The target is a 2'-5' RNA ligase family protein from Pelagibius sp.

Target sequence: MTNFIVCYPQLSARNRQWIDRVRRNNDPQAEAIAPHVTLVFGFTEVERESLEEHLRERAAVQAPIAATFSALECHKGVREEAYYAYLMPARGRIALTALHDQLHRGVLADEKFGAPVYVPHVTLARSRSRAAIETLIASLTLPERGIAAVLPALTWVAADDGTIRDLAVFPFAGKPKAAHR

Starting minibinder: MTREEFFEKFFSIIDRIAERNGKVEKEEYIKVVEELLDEYGDDFSPEAQKRILRMLRSYYVRNLAEEFKI

Structure prediction before any mutation:
Amino acid sequence: MTNFIVCYPQLSARNRQWIDRVRRNNDPQAEAIAPHVTLVFGFTEVERESLEEHLRERAAVQAPIAATFSALECHKGVREEAYYAYLMPARGRIALTALHDQLHRGVLADEKFGAPVYVPHVTLARSRSRAAIETLIASLTLPERGIAAVLPALTWVAADDGTIRDLAVFPFAGKPKAAHR
Amino acid sequence: MTREEFFEKFFSIIDRIAERNGKVEKEEYIKVVEELLDEYGDDFSPEAQKRILRMLRSYYVRNLAEEFKI
């Protein structure tokens, strides 16, 4: 059983449909998991009660994250011959990066080992061909104002034998920062 | 040898395998880990070797296993 910590963005029906249409034809995982932003990538060796306490504590002080996804990028997979189309946030990028860093403390500190620089994103596509990903990106038109979302919670996700399950949800309960600065 | 030097050797080997084969198979990964610990493991306490193994098993799942890159 492999564990992940993700955020499922709350999206308008129109924006969710835009993402689903791209993913349906281009992302092998589209039927197994909804569009998401991964915060902690695969791990297996963390005690359940310690993980739940860690996630609950982090979520208790995190405000919901307002995000706007407004760019498409081609990224190569780490040590693999695979390429991805990423939907990239402008608004929310700093908050997601900070949340990622805060999560990789305590019981999850070792799960940052060997990780590349964190790039917050929603995955739209995977291919062994860079050209296929670049052609896909060139064919897409984002909504003019980008894709607005709210990230309301951490979700603990488990993957086992081709099945992906949501095991627990930890709502963000922190107070929003004062507008300004 | 420090833990940092151990991991530098590990990544050098893994990078070469990935360049040659386009991926790193699980059996080859395990062999690399076992050979490095056989050669250099005596520089680490039993507790440190255990943590290194845990980190390397988690690293494989997170970065090299193809079936669940979420």

All structures and binding effects here are model predictions, so experiments might show something different.

Introducing R54V/K69L into the starting binder lowers its predicted affinity, and the variant is dropped. Binder R54, on helix 3, forms salt bridges with target D110 and E111 and lies against E45. Binder K69, in the C-terminal loop, pairs with target E80. The variant has no reliable docked position, so its contacts are unknown. Losing positive charges that face acidic residues is a plausible cause, but the two substitutions can't be judged separately.

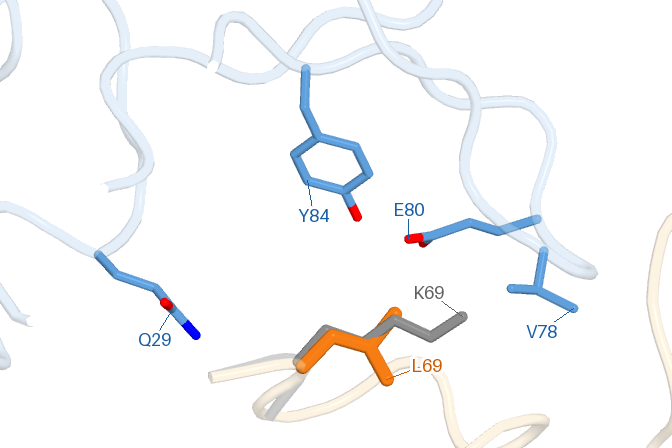
Binder K69L near target Q29, V78, E80 and Y84, with the old side chain in gray, the new one in orange and target residues in blue. The close-ups each come from a single predicted structure, whose polar contacts are dashed; the discussion ignores those that don't recur across predictions.

For R62F, the computed verdict is a large loss. Binder R62, on helix 3, rests against target F41 and G42, forms a salt bridge with E111, and hydrogen bonds to the backbone of E111 and F113. With phenylalanine, the model can't place the binder with any certainty. A ring might seem a good match for target F41, but it can't supply those polar interactions.

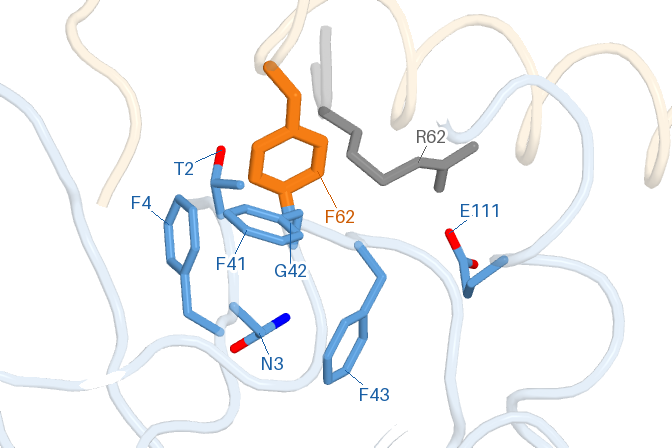
Binder R62F beside target F41, G42, F43 and E111.

R62S, also made in the starting design, seems unfavorable to predicted binding, though less so than R62F. Again no dependable complex emerges. Serine is polar, but it is uncharged and probably too short to both cover target F41 and reach E111. Together, these variants suggest that the site prefers a long, positive side chain. The starting design stays.

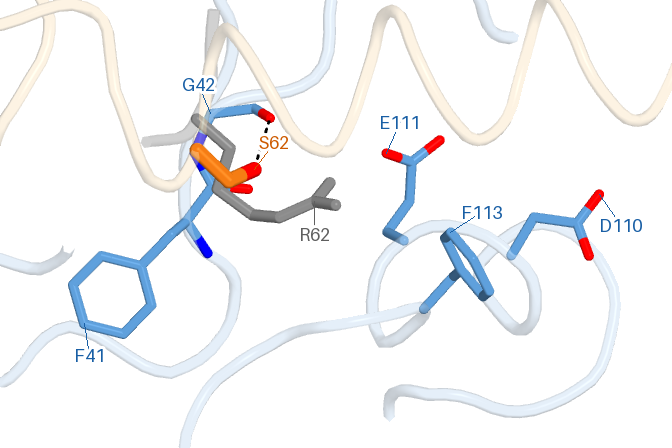
Binder R62S with target F41, G42, D110, E111 and F113.

When R62K/K69Q is applied, binding is expected to strengthen, and this becomes the best design so far. Binder K62 keeps the salt bridge to target E111 and the contact with F41 and G42. It also reaches target A115, and its hydrogen bonding moves to the backbone of G42. Binder Q69 gives up target E80 but keeps its backbone hydrogen bond to Q29.

Elsewhere, binder N63 gains a hydrogen bond to the backbone of target G114. Target R79 picks up one from the backbone of binder L64, while losing binder F11, D15 and A18. Lysine may fit position 62 better than arginine, though either substitution could be responsible for the gain.

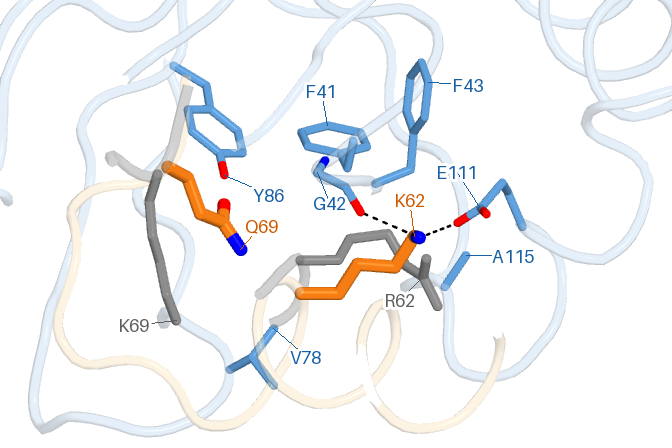
Binder R62K/K69Q with target F41, G42, V78, E111 and A115.

With N63Y, the binder's predicted hold on the target tightens, and the substitution is carried forward. This helix 3 position trades its hydrogen bond to the target G114 backbone for packing against target V78, A115 and P116. Those small nonpolar residues offer a surface that a ring can probably cover better than a short amide. Target R79 also regains its salt bridge with binder D15 and a hydrogen bond with binder Y59, so some of the benefit may be indirect.

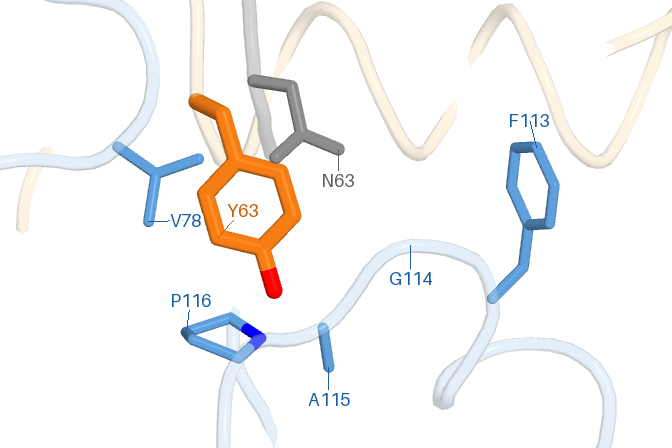
Binder N63Y among target V78, G114, A115 and P116.

In the modelled complex, the F7W/K62R variant binds far less favorably than the best design so far, and it is discarded. Beforehand, binder F7 on helix 1 touches target F113, and binder K62 engages target F41, G42 and E111. Afterward there is no trustworthy binding geometry. Both substitutions add bulk, so crowding is possible at either site. Arginine was accommodated in the starting design, so any problem with it would have to depend on the substitutions made since.

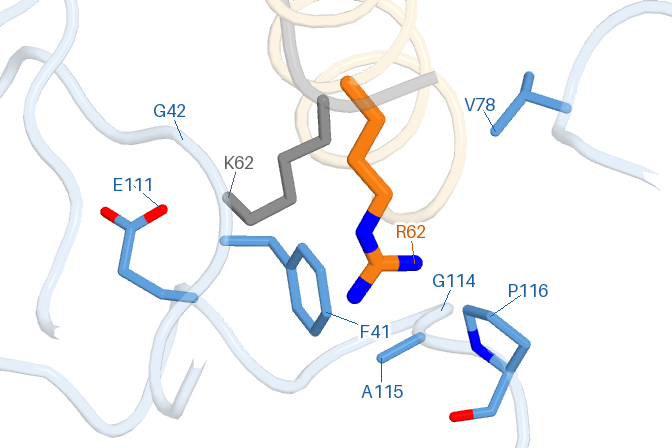
Binder K62R near target F41, G42, E111 and A115.

Introducing Y59W/I70K decreases the computed affinity, so neither is kept. On helix 3, binder W59 still lies against target F113 and G114. It replaces the tyrosine's hydrogen bond to target R79 with packing, and adds a hydrogen bond to the G114 backbone.

The change at the C-terminus is bigger. Binder I70 sits against target F4, H36 and I164, with its backbone bonded to T38. K70 leaves that site for a salt bridge with target E80 and backbone hydrogen bonds to H121 and T123. Vacating a largely hydrophobic site may cost more than the new polar contacts return, although Y59W could contribute too.

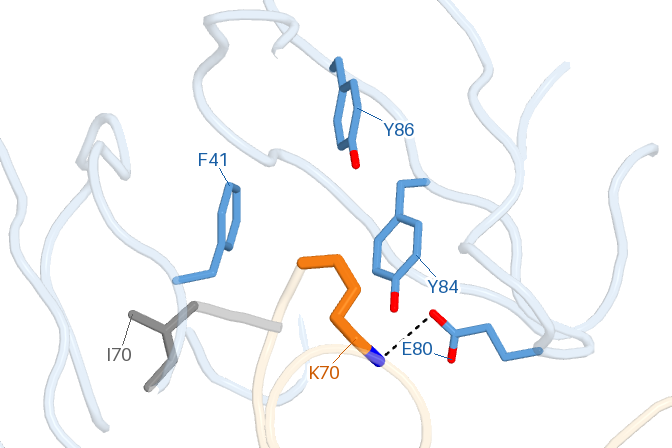
Binder I70K, with the old binder laid onto the new pose, near target F41, E80, Y84 and Y86.

The predicted verdict on S58Y/I70M is a large loss, and the pair is dropped. Binder S58 is a small helix 3 residue that hydrogen bonds to target E111, while binder I70 occupies the site at target F4, H36 and I164. The variant's placement is too uncertain to read contacts from. Tyrosine could be too bulky near E111, or flexible methionine could fit less well than branched isoleucine.

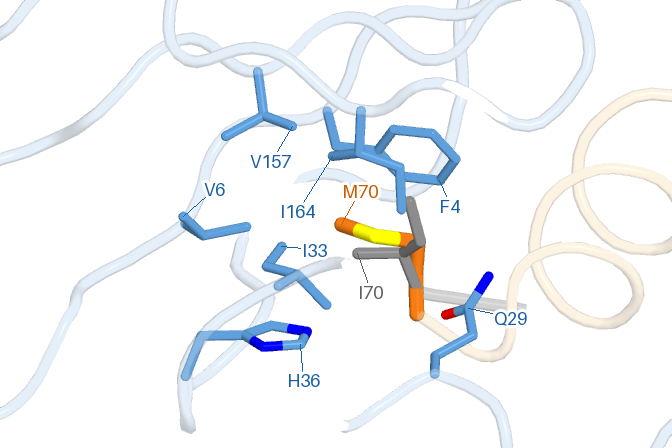
Binder I70M surrounded by target F4, V6, I33, H36 and I164.

K26E/L64F appears favorable to binding in the model, giving a new best design so far. Binder position 26, on helix 2, makes no lasting target contact with either side chain. Position 64, on helix 3, lies against target R79 both before and after, and neighboring binder Y63 now touches R79 in place of target A115. Aromatic rings often pair well with arginine's flat, charged group, which makes F64 an appealing explanation. An effect of K26E on overall charge or helix stability can't be excluded.

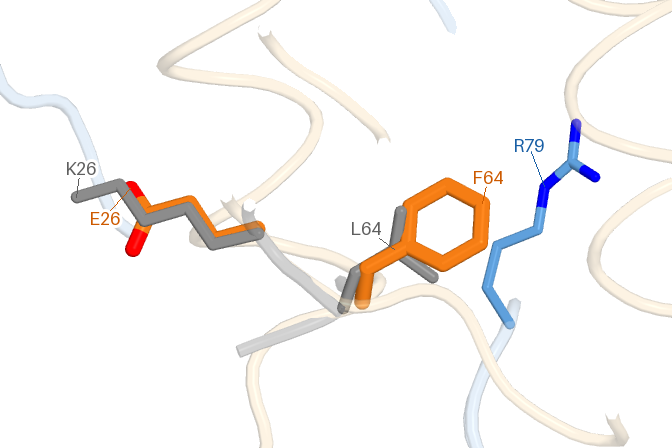
The binder's K26E/L64F variant, shown with target R79.

When D15S/R57W is applied, binding is predicted to weaken sharply, so the variant is set aside. On helix 1, binder D15 has a salt bridge to target R79, whereas S15 has no stable contact. On helix 3, binder R57 only grazes target T44 and E45, and W57 just brushes T44. The missing salt bridge is an obvious suspect, but R62K/K69Q improved despite losing it. Removing a positive charge near target E45 may also matter, and the contacts don't fully explain a drop this large.

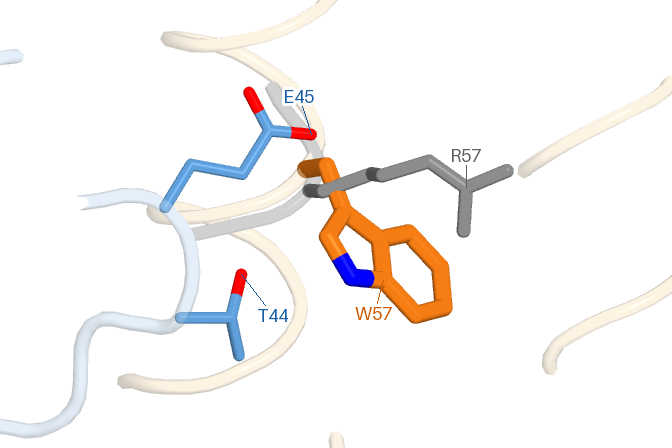
Binder R57W next to target T44 and E45.

With I70V, the modelled hold on the target is about the same, and isoleucine stays. Binder V70 keeps target F4 and H36 and the backbone hydrogen bond to T38, but no longer reaches I164. A smaller branched hydrophobic residue is apparently enough here.

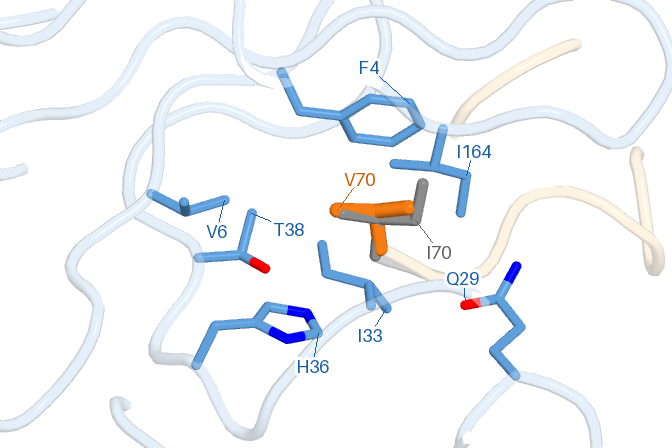
Binder I70V with target F4, H36, T38 and I164.

The F7W variant is computed to bind about as favorably as the best design so far, and it isn't adopted. Binder W7 contacts target F113 just as phenylalanine does. Binder E66 loses a salt bridge to target R128, and binder Q69 loses packing against target Y84, at no evident cost. This points to K62R as the likelier cause of the F7W/K62R loss, with the caveat that the design has since gained K26E/L64F.

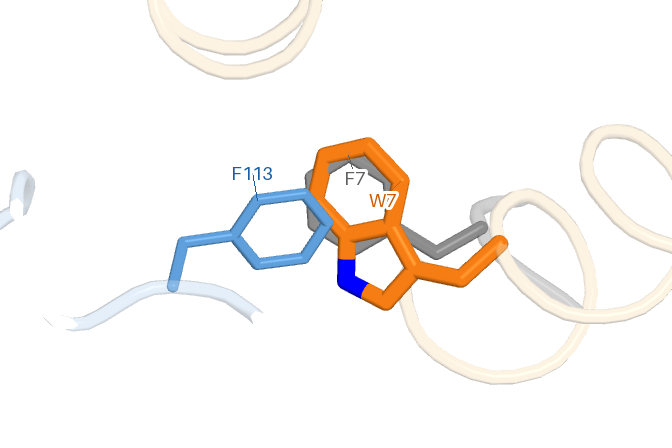
Binder F7W against target F113.

Introducing F7L/F68L leaves predicted affinity essentially unchanged, so both phenylalanines remain. Binder L7 still meets target F113, suggesting that this contact doesn't require a ring. In the binder's terminal loop, F68 only skims target Q29, while L68 settles against target T2. New contacts from binder F11 to target R79 and from binder E66 to target E80 bring no net benefit.

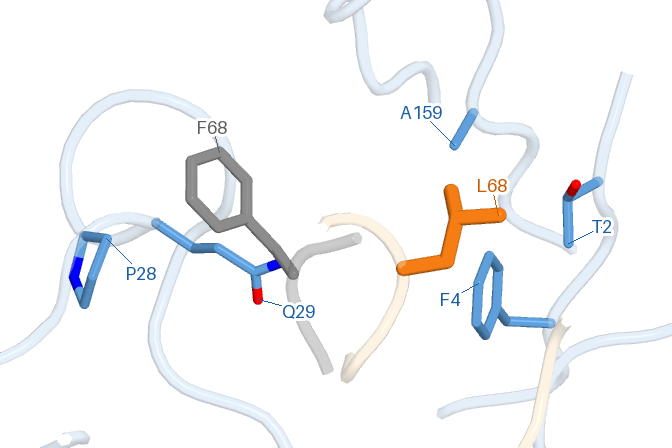
Binder F68L near target T2, F4, P28, Q29 and A159.

For the reversion Y63N, the model's verdict is a loss, and tyrosine is retained. Binder N63 recovers its hydrogen bond to the target G114 backbone but gives up the ring's contacts with target V78, R79 and P116. Target R79 also loses its salt bridge with binder D15, its hydrogen bond with Y59 and its packing with F64, gaining a bond to the F64 backbone instead. This mirrors N63Y and supports the idea that the tyrosine helps organize the contacts around R79.

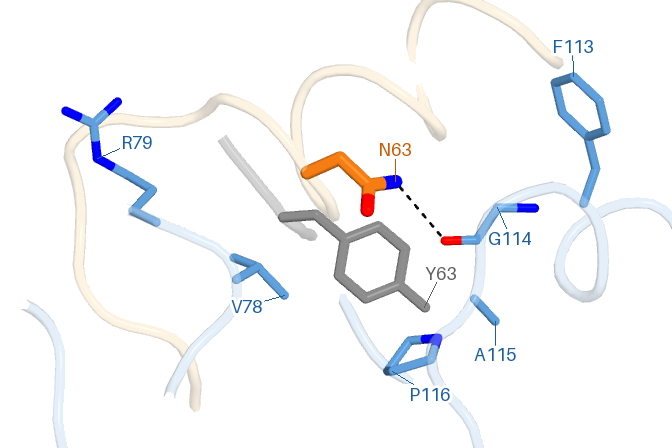
Binder Y63N among target V78, R79, G114 and P116.

D42E/I70V seems inconsequential for predicted binding and is not carried forward. Binder position 42, on helix 2, has no persistent target contact as either acid. Binder V70 again keeps target F4, H36 and T38 while losing I164, in line with the single substitution.

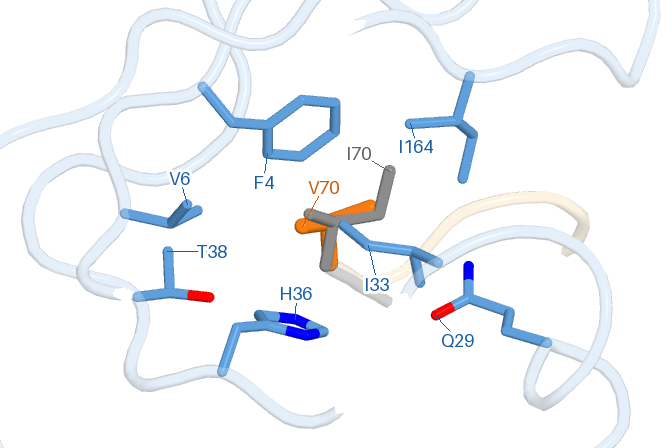
Binder I70V, from the D42E/I70V variant, with target F4, H36, T38 and I164.

The best design overall carries K26E/R62K/N63Y/L64F/K69Q. It is predicted to bind far better than the starting design, and its interface is modelled with confidence.

Final sequence: MTREEFFEKFFSIIDRIAERNGKVEEEEYIKVVEELLDEYGDDFSPEAQKRILRMLRSYYVKYFAEEFQI

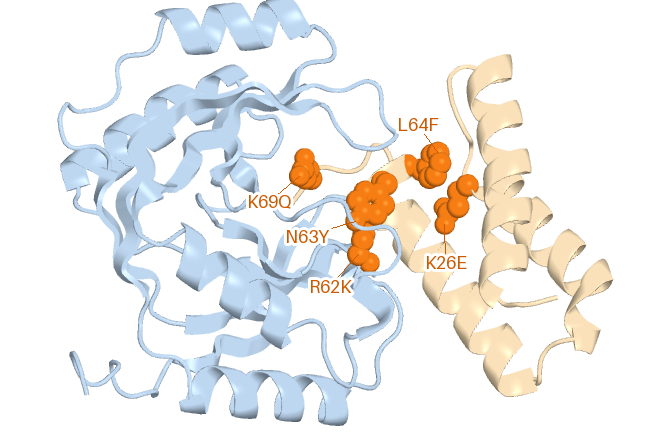
The whole final complex, with the target in pale blue, the binder in pale orange and side chains that differ from the start as orange spheres.

For this target, the predictions favor an interface carried by binder helix 3, supported by helix 1 and the terminal loop. Positive residues at binder 51, 54 and 62 face target D110 and E111. Lysine is the best-supported choice at 62, where it also lies along target F41 and G42. The clearest single gain is tyrosine at binder 63, covering target V78 and P116 and joining binder D15, Y59 and F64 around target R79. Target F113 takes hydrophobic partners, with phenylalanine, tryptophan and leucine all tolerated at binder 7. The site at target F4 and H36 suits isoleucine or valine at binder 70.

The predictions disfavor phenylalanine or serine at binder 62, asparagine at 63, and probably arginine at 62 in the improved design. On the weaker evidence of paired substitutions, they also argue against removing the binder's charges at 15, 54 or 57, adding bulk at 58 or 59, and placing leucine at 69 or lysine or methionine at 70.